# Changing a nanobody at the surface of a bacterial ferritin

A phenylalanine stands out on this surface of ferritin from a Tissierellia bacterium. It shares a helix with a valine, a histidine and a lysine, and nearby runs a loop carrying two acidic side chains. The binder is a nanobody. All structures and binding effects here come from modelling, so none should be taken as an experimental result.

Target sequence: MNKELLKGLVEQINLELQSAYIYFGMASYLEESGFAGFSHWMKVQVKEEVSHAMRIYDFLQERGEHIEMLPFEKVDVDYDSVLDVWEKSLVHEKFITASIDKLANLAFDLKDFSAMGMLQWFVDEQVEEEDHFGGAVAQLQMAEGKGSTMLMLDREFGRREG

Starting nanobody: QVQLQESGGGLVQAGGSLRLSCTTSGLTLSLYYLSWFRQAPGEEREFVGAISWSGGSTDYADSVKGRFTISRDNAKNTFYLQMNSLKTEDTAVYYCAASPFRSSTNLAAYAYWGQGTQVTVSS

A model of the two together, with the target as the first chain:
């Protein structure tokens, strides 16, 4: 595998695991704020981000690559509001989309088709992620922090399977 | 199109002060961690400090702690690096950067970078 592509994929494993940690910090804030349903939603997302990291890891192992493990950063547990959590989450997911797109472009330019095939799954997954987070932002914006609407959304978000 | 542009660099005597500004466009600045990095010739880019979305939390490299202060003005889409008690070792190109999360070590975590501004500290 090209060394620049390998470095990028190793960094992406770290970014996916960092994302899991970030969402776990958000779940902590949501739970402390009295919103067990919103917290549950984020904990499901934590598990999904770990699975994303494992998908890249498994691909690199199948390619026989040496995988360096990178450090994690401290995460925040304090946010301004439930809406603030999802607004920041959406910005984060858009950052991950851009990161995946850069790696997909690199794999394509290198004609590394098996890496491109693996990355295509992430390209498609990020379309779904942005839609999911964007929808959550829109609902929370419409609620305007109104207590009864927030409790209804909290219950609805708590129904997320995973 | 997102853009970050540093300004305020220049020549200053050791012990002096300098204030750098980073003007941003195309961002909702309140949704980003904002960081300063620096790079001396032949060296790797190193973390200087970061400020959280609201400005409630700051973090600094040990080499600048107590001398440098980061602040932000989200309404003006600008953030700043106030550098006091400057030393010749502070001579570098200074870069501003934005990320949706805290990072002090992983440069790949930063979505957007400025072009850099030169700071030269003379004895």
């Amino acid at each position: 595998m090209n060394k620049e592509l390998l470095k990028g994929l190793v960094e992406q494993i770290n970014l996916e695991l960092q994302s899991a940690y970030i969402y776990f910090g958000m779940a902590s804030y949501l739970e402390e704020s009295g919103f067990a349903g919103f917290s549950h939603w984020m904990k499901v997302q934590v598990k999904e981000e770990v699975s994303h990291a494992m998908r890249i890891y498994d691909f690199l192992q199948e390619r026989g690559e040496h995988i360096e493990m990178l450090p994690f950063e401290k995460v925040d547990v304090d946010y301004d509001s439930v809406l603030d959590v999802w607004e920041k989450s959406l910005v984060h997911e858009k950052f991950i989309t851009a990161s995946i797109d850069k790696l997909a472009n690199l794999a394509f330019d290198l004609k590394d088709f098996s890496a491109m095939g693996m990355l295509q799954w992430f390209v498609d997954e990020q379309v779904e992620e942005e839609d999911h987070f964007g929808g959550a932002v829109a609902q929370l914006q419409m609620a305007e922090g109104k207590g009864s609407t927030m409790l209804m959304l909290d219950r609805e978000f708590g129904r997320r399977e995973g | 199109q997102v853009q970050l542009q540093e300004s305020g660099g220049g020549l200053v005597q050791a012990g002096g002060s300098l204030r750098l500004s980073c003007t941003t466009s195309g961002l909702t600045l309140s949704l980003y961690y904002l960081s300063w990095f620096r790079q001396a010739p032949g060296e790797e880019r190193e973390f200087v400090g970061a400020i959280s979305w609201s400005g409630g939390s700051t973090d600094y490299a040990d080499s600048v702690k107590g001398r440098f202060t980061i602040s932000r003005d989200n309404a003006k889409n600008t953030f700043y690096l106030q550098m006091n008690s400057l030393k010749t070792e502070d001579t570098a190109v200074y870069y501003c950067a934005a990320s949706p999360f805290r990072s002090s070590t992983n440069l790949a975590a930063y979505a957007y970078w400025g072009q850099g501004t030169q700071v030269t500290v003379s004895s």

Numbering is sequential along each chain, with no antibody scheme. At the start, the binder's CDR3 lays Pro100 and Phe101 against the target's His92 and Phe95, while CDR1 covers target Val91 and reaches Asp76 in the loop. Each mutant is compared with the parent, meaning the best design so far.

## Tryptophan 53 to phenylalanine

The predicted verdict on tryptophan 53 to phenylalanine is a weaker binder. In CDR2, Trp53 spans the target's Asp76, Tyr79 and Lys88, whereas the smaller ring reaches only Lys88. It also has no polar group to offer these charged neighbours. Trp53 stays.

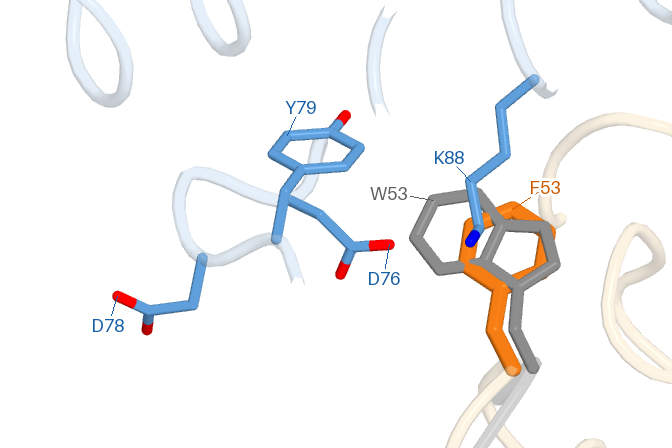
Tryptophan 53 to phenylalanine, with the old side chain gray, the new one orange, and target Asp76, Asp78, Tyr79 and Lys88 blue. Only one of the repeated predictions is pictured each time, with dashes for its possible hydrogen bonds; some don't hold up in repeat predictions, and the text doesn't count them.

## Tyrosine 32 to aspartate, asparagine 106 to isoleucine

Given tyrosine 32 to aspartate and asparagine 106 to isoleucine, the mutant is expected to fall far short of the parent. No reliable pose emerges. Tyr32 in CDR1 rests on target Val91, a poor partner for a carboxylate, while Asn106 in CDR3 only grazes target Asn14 and Leu15. Either change could be responsible, and both are dropped.

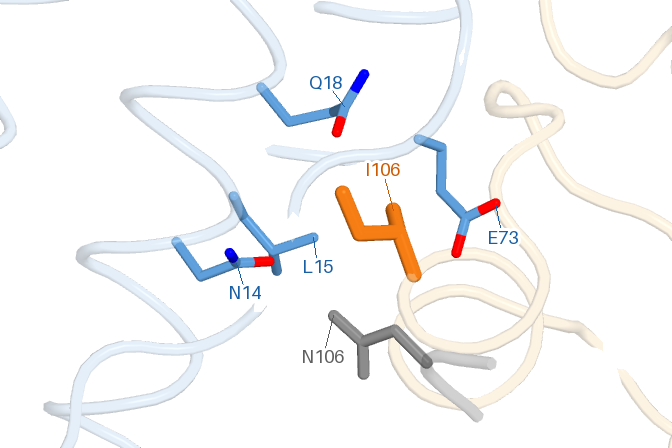
Asparagine 106 to isoleucine, overlaid on the parent's pose near target Asn14, Leu15, Gln18 and Glu73.

## Serine 103 to isoleucine

With serine 103 to isoleucine, predicted affinity is much lower. Ser103 in CDR3 lies against target Glu73, and the mutant cannot be placed with confidence. A branched hydrophobic side chain may be too bulky here, so serine stays.

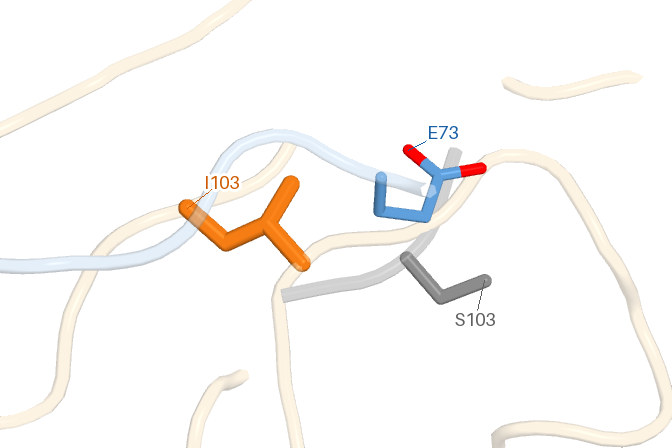
Serine 103 to isoleucine, overlaid on the parent's pose beside target Glu73.

## Leucine 31 to isoleucine

Leucine 31 to isoleucine comes out as a weaker binder in the model. This CDR1 residue keeps target Val91 but trades Glu87 for Lys88. Binder Thr105 picks up target Pro71, while binder Pro100 loses Val91. Moving the branch toward the backbone may disturb packing around that valine. Leucine stays.

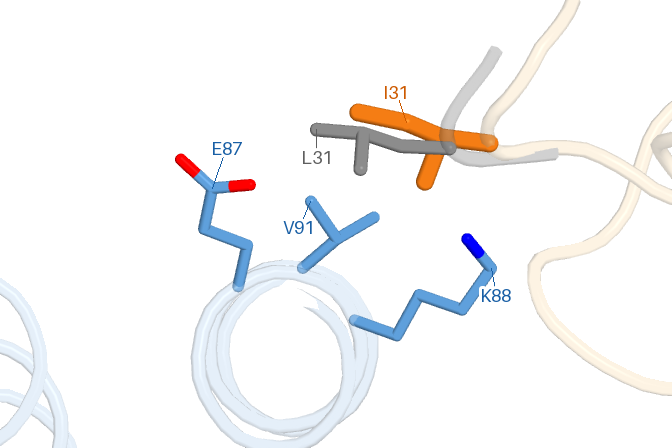
Leucine 31 to isoleucine beside target Glu87, Lys88 and Val91.

## Tryptophan 53 to arginine

Given tryptophan 53 to arginine, binding is expected to fall well below the parent's. Arginine might seem a match for target Asp76, but it also brings positive charge near Lys88 and gives up the broad aromatic face. Without a dependable pose the cause is uncertain, and the change is dropped.

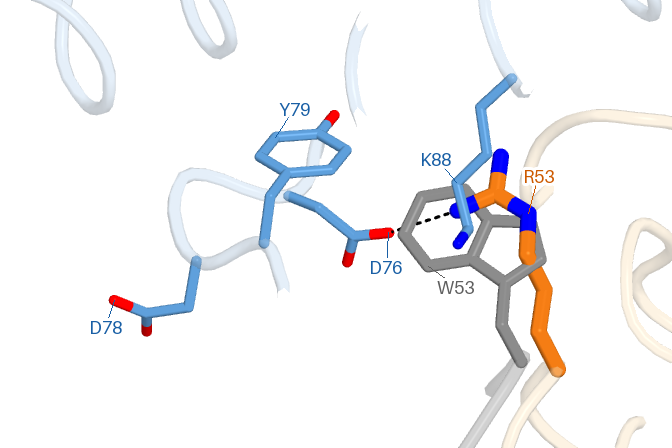
Tryptophan 53 to arginine with target Asp76, Asp78, Tyr79 and Lys88.

## Tyrosine 33 to isoleucine, serine 104 to aspartate

Tyrosine 33 to isoleucine with serine 104 to aspartate appears to lower the computed affinity. In CDR1, Tyr33 hydrogen bonds to target Asp76 and leans on it, while isoleucine finds no lasting contact. In CDR3, Asp104 keeps the backbone hydrogen bond to target Glu73 but sets acid beside acid. Both are plausible costs, and neither change is kept.

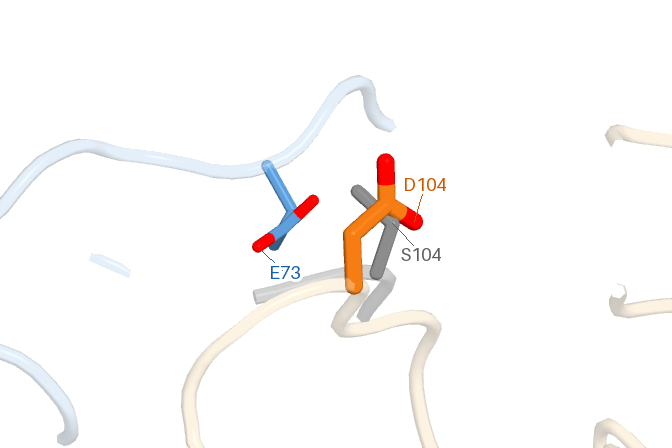
Serine 104 to aspartate beside target Glu73.

## Tyrosine 32 to leucine, serine 103 to isoleucine

The prediction for tyrosine 32 to leucine plus serine 103 to isoleucine is a badly impaired binder. The parent's residues meet target Val91 and Glu73 respectively, but the mutant has no trustworthy pose. Ile103 does this on its own, so we learn little about Leu32. The parent stands.

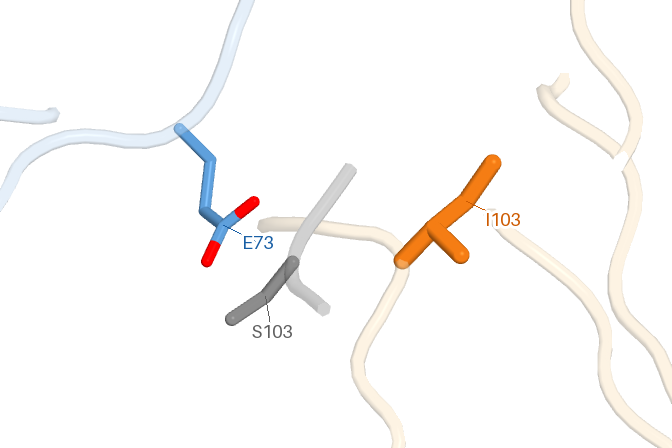
Serine 103 to isoleucine with target Glu73.

## Leucine 31 to lysine, arginine 102 to serine

Given leucine 31 to lysine and arginine 102 to serine, the mutant is expected to trail the parent by a wide margin. The first puts a charge where leucine covers target Val91. The second removes CDR3's salt bridge to target Asp76 and its packing against Lys74. No convincing pose is available to help separate them, and both are dropped.

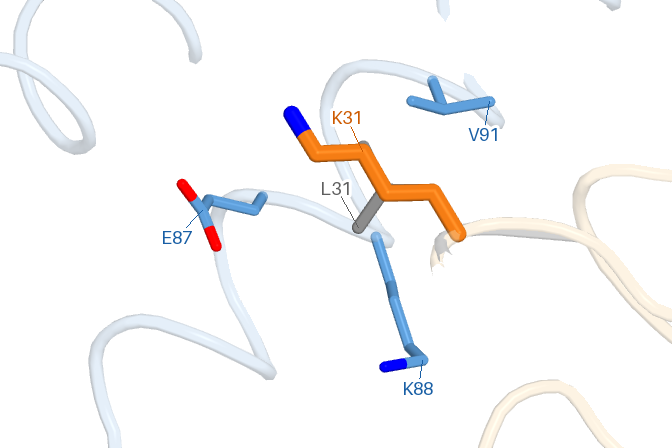
Leucine 31 to lysine, overlaid on the parent's pose near target Glu87, Lys88 and Val91.

## Asparagine 106 to leucine

With asparagine 106 to leucine, predicted affinity is higher. Where asparagine only brushes target Asn14 and Leu15, leucine settles against Glu11 and Leu15. A nonpolar side chain probably suits both the target's leucine and the hydrocarbon stem of its glutamate. This mutant becomes the parent.

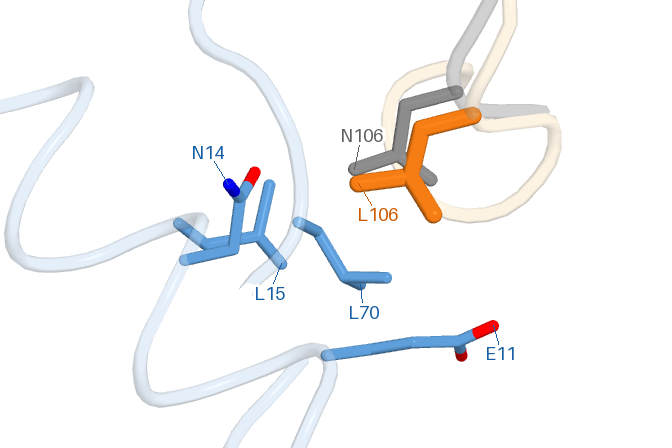
Asparagine 106 to leucine near target Glu11, Asn14, Leu15 and Leu70.

## Tryptophan 53 to tyrosine, serine 103 to alanine

For tryptophan 53 to tyrosine with serine 103 to alanine, the modelled verdict is an improved binder. Tyr53 retains only target Lys88, and Ala103 hardly meets Glu73. Binder Leu31 and Arg102 gain packing against target Lys88 and Lys74 respectively. Meanwhile, binder Phe101 and Leu106 lose target Leu15, and Thr105 loses its hydrogen bond to Glu73.

These contacts do not readily explain the gain. Phe53 also reaches only Lys88, so tyrosine's hydroxyl may suit the polar surroundings better, but the alanine could equally be responsible. Both carry forward.

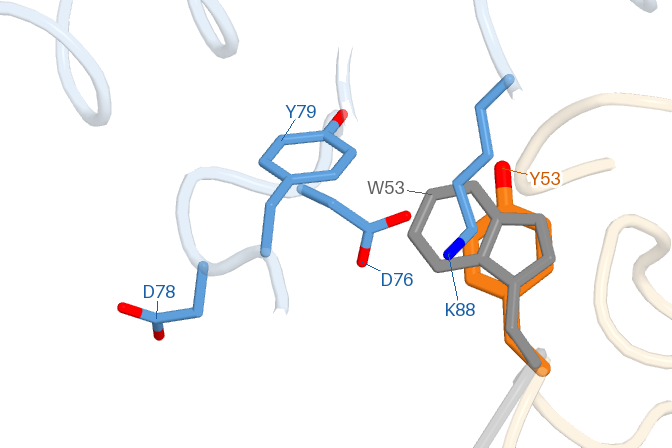
Tryptophan 53 to tyrosine near target Asp76, Asp78, Tyr79 and Lys88.

## Leucine 31 to isoleucine, tyrosine 33 to tryptophan

Given leucine 31 to isoleucine and tyrosine 33 to tryptophan, binding is expected to be far weaker than the parent's. Trp33 preserves the hydrogen bond and packing with target Asp76, but Ile31 gives up Glu87 and Lys88, keeping only Val91. Binder Pro100 again loses Val91, and new contacts from binder Ala103 and Thr105 to Glu73 do not compensate. Ile31 is a suspect from its earlier showing, though tryptophan may add to the cost. Neither is kept.

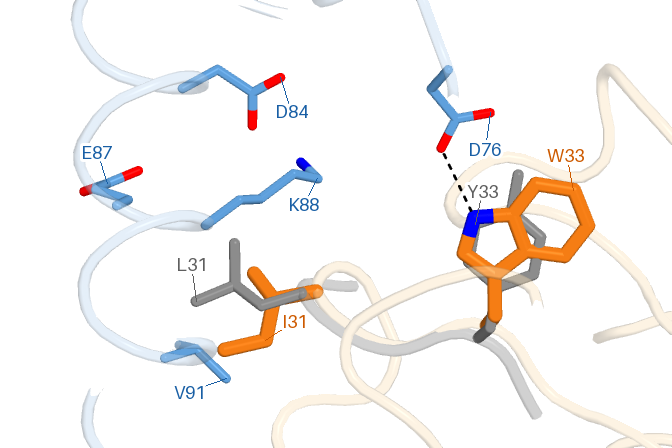
Leucine 31 to isoleucine and tyrosine 33 to tryptophan with target Asp76, Asp84, Glu87, Lys88 and Val91.

## Alanine 108 to proline

Alanine 108 to proline seems to leave predicted affinity about the same. Either residue at this CDR3 position rests on target Glu11, although binder Ser104 loses a hydrogen bond to Glu73 in the mutant. The ring appears tolerated without adding anything, so alanine stays.

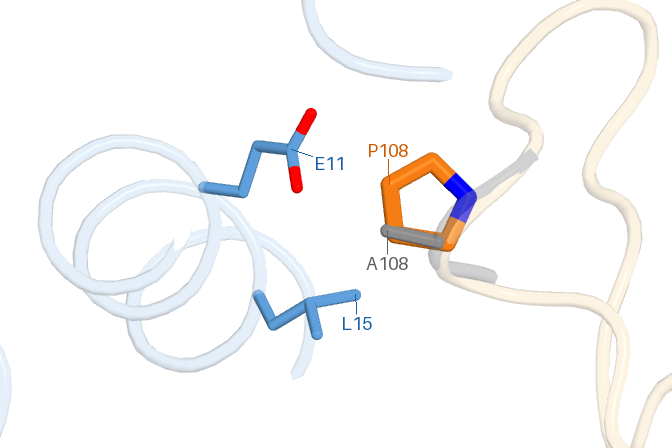
Alanine 108 to proline beside target Glu11 and Leu15.

## Alanine 109 to glycine

The computed verdict on alanine 109 to glycine is a better binder. Both residues only skim target Leu15 and Phe95. Binder Ser104 exchanges a hydrogen bond to Glu73 for packing, and binder Phe101 loses Phe95. The contacts offer no clear reason, though glycine may let CDR3 adopt a more comfortable backbone shape. Gly109 joins the parent.

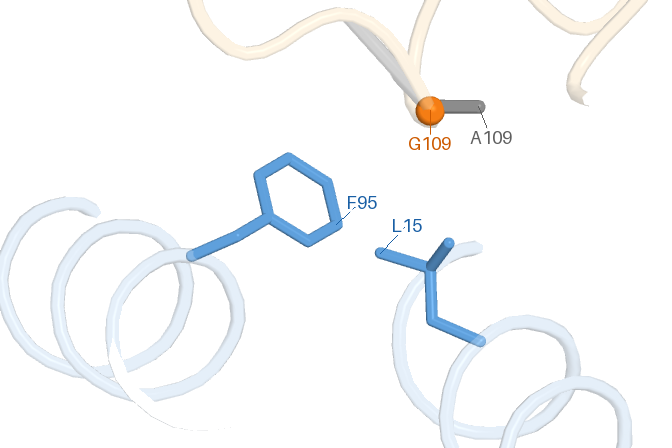
Alanine 109 to glycine near target Leu15 and Phe95.

## Tyrosine 32 to aspartate, tyrosine 110 to tryptophan

Given tyrosine 32 to aspartate and tyrosine 110 to tryptophan, the mutant is expected to bind much less well. Tyr110 in CDR3 sits at the fringe of target Phe95, while Tyr32 covers Val91. Both mutants carrying Asp32 lack a reliable pose, which casts suspicion on a charge against that valine, although it is never tested alone. Both changes are dropped.

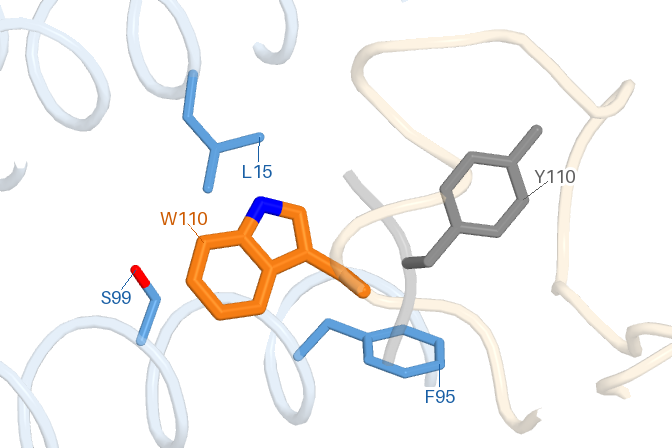
Tyrosine 110 to tryptophan with target Leu15, Phe95 and Ser99.

## Tyrosine 33 to phenylalanine

With tyrosine 33 to phenylalanine, modelled affinity is lower. The ring still lies against target Asp76, but the hydrogen bond goes with the hydroxyl. Binder Arg102 also switches its salt bridge from target Glu73 to Asp76. Since only the hydroxyl is removed, this is good evidence that it matters. Tyr33 stays.

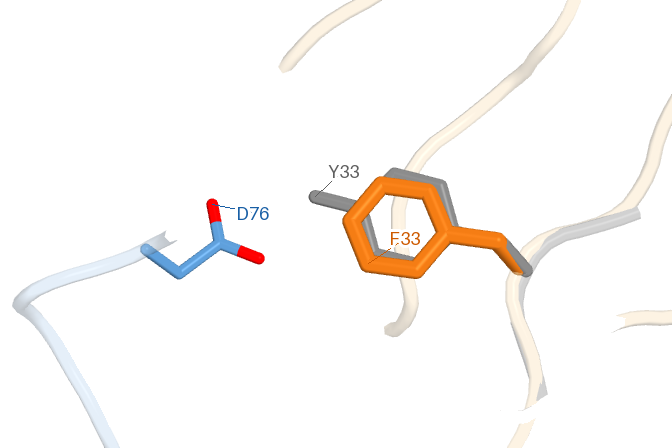
Tyrosine 33 to phenylalanine beside target Asp76.

## Alanine 103 to serine, serine 104 to glycine

Alanine 103 to serine with serine 104 to glycine is predicted to give a roughly equivalent binder. Position 103 remains at the margin of target Glu73, Gly104 loosens its contact there, and binder Phe101 regains target Phe95. Small neutral residues seem acceptable here, though opposing effects could be cancelling. The parent is unchanged.

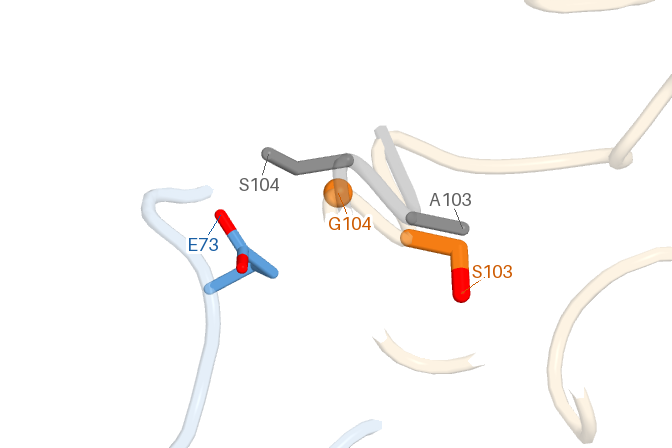
Alanine 103 to serine and serine 104 to glycine beside target Glu73.

## Tyrosine 53 to aspartate

Given tyrosine 53 to aspartate, binding is expected to drop steeply. Asp53 forms a salt bridge with target Lys88 but also approaches the negative Asp76. Binder Tyr33 stops packing against Asp76, and binder Arg102 and Ser104 both lose Glu73. Repulsion probably unsettles the hold on the acidic loop, outweighing the salt bridge and binder Phe101's added contacts with Leu15 and Phe95. Tyr53 stays.

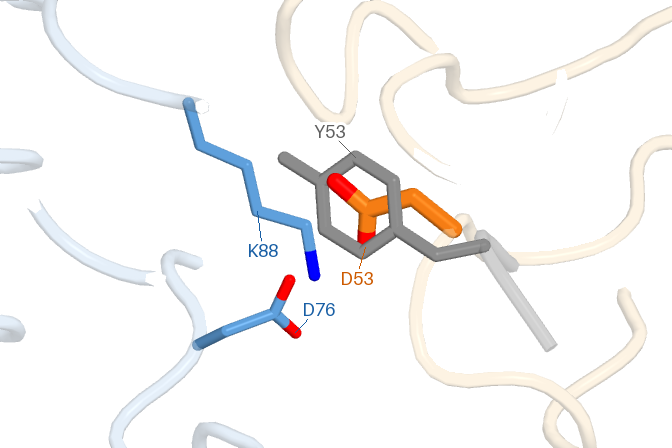
Tyrosine 53 to aspartate with target Asp76 and Lys88.

## Alanine 103 to tyrosine

With alanine 103 to tyrosine, predicted affinity is far lower. The ring reaches target Leu15, Gln18 and Glu73, and binder Ser104 swaps packing for hydrogen bonding to Glu73, but binder Leu31 loses Lys88. The added contacts do not account for the result. As with isoleucine, bulk here may force an awkward fit, and alanine stays.

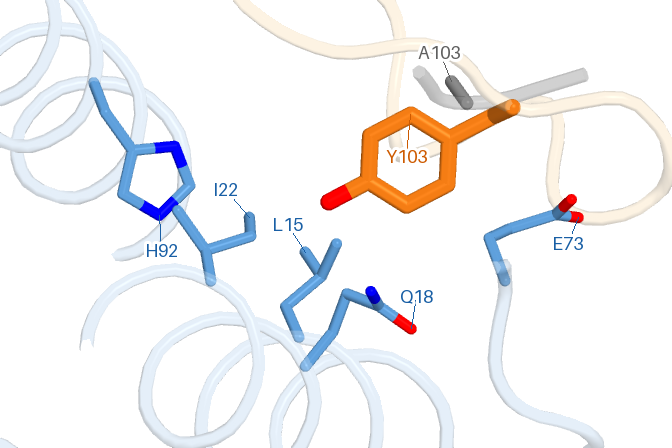
Alanine 103 to tyrosine among target Leu15, Gln18, Ile22, Glu73 and His92.

## What this target wants

The best design carries Tyr53, Ala103, Leu106 and Gly109. It is predicted to bind far better than the start, with a confidently modelled interface.

Final nanobody: QVQLQESGGGLVQAGGSLRLSCTTSGLTLSLYYLSWFRQAPGEEREFVGAISYSGGSTDYADSVKGRFTISRDNAKNTFYLQMNSLKTEDTAVYYCAASPFRASTLLAGYAYWGQGTQVTVSS

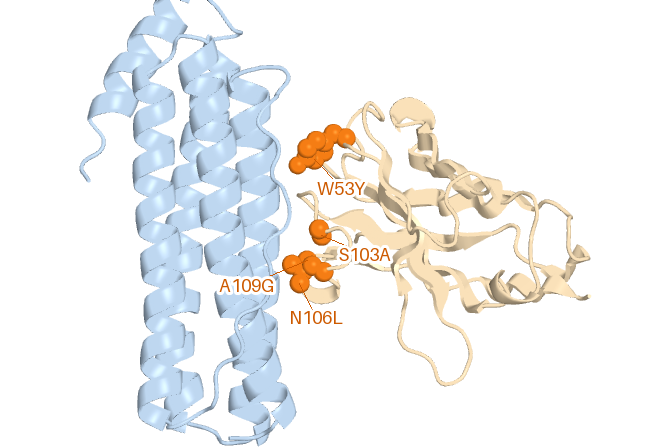
The final complex, with the target pale blue, the binder pale orange and side chains that differ from the start as orange spheres.

The predictions favor nonpolar cover on the target's helices. Binder Leu31, Tyr32 and Pro100 gather on Val91, Pro100 and Ala111 meet Phe95, and Phe101 lies against Gln18, Ile22 and His92. Positions 100, 101 and 111 are never varied, so their importance is inferred from the structure.

At the target's acidic loop, they favor a hydrogen bond donor on the binder's aromatic residue 33 for Asp76, and keeping Arg102, which ends up paired with Glu73. Position 53 does best with a neutral aromatic bearing a polar group, against Lys88, and 103 and 104 suit small neutral residues. Leu106 and Gly109 each improve predicted binding, though neither holds a firm target contact in the final model.

The predictions argue against isoleucine at 31, either charge at 53 and bulk at 103. Less certainly, because these come only in pairs of changes, they also disfavor charge at 31 or 32 and an acid at 104.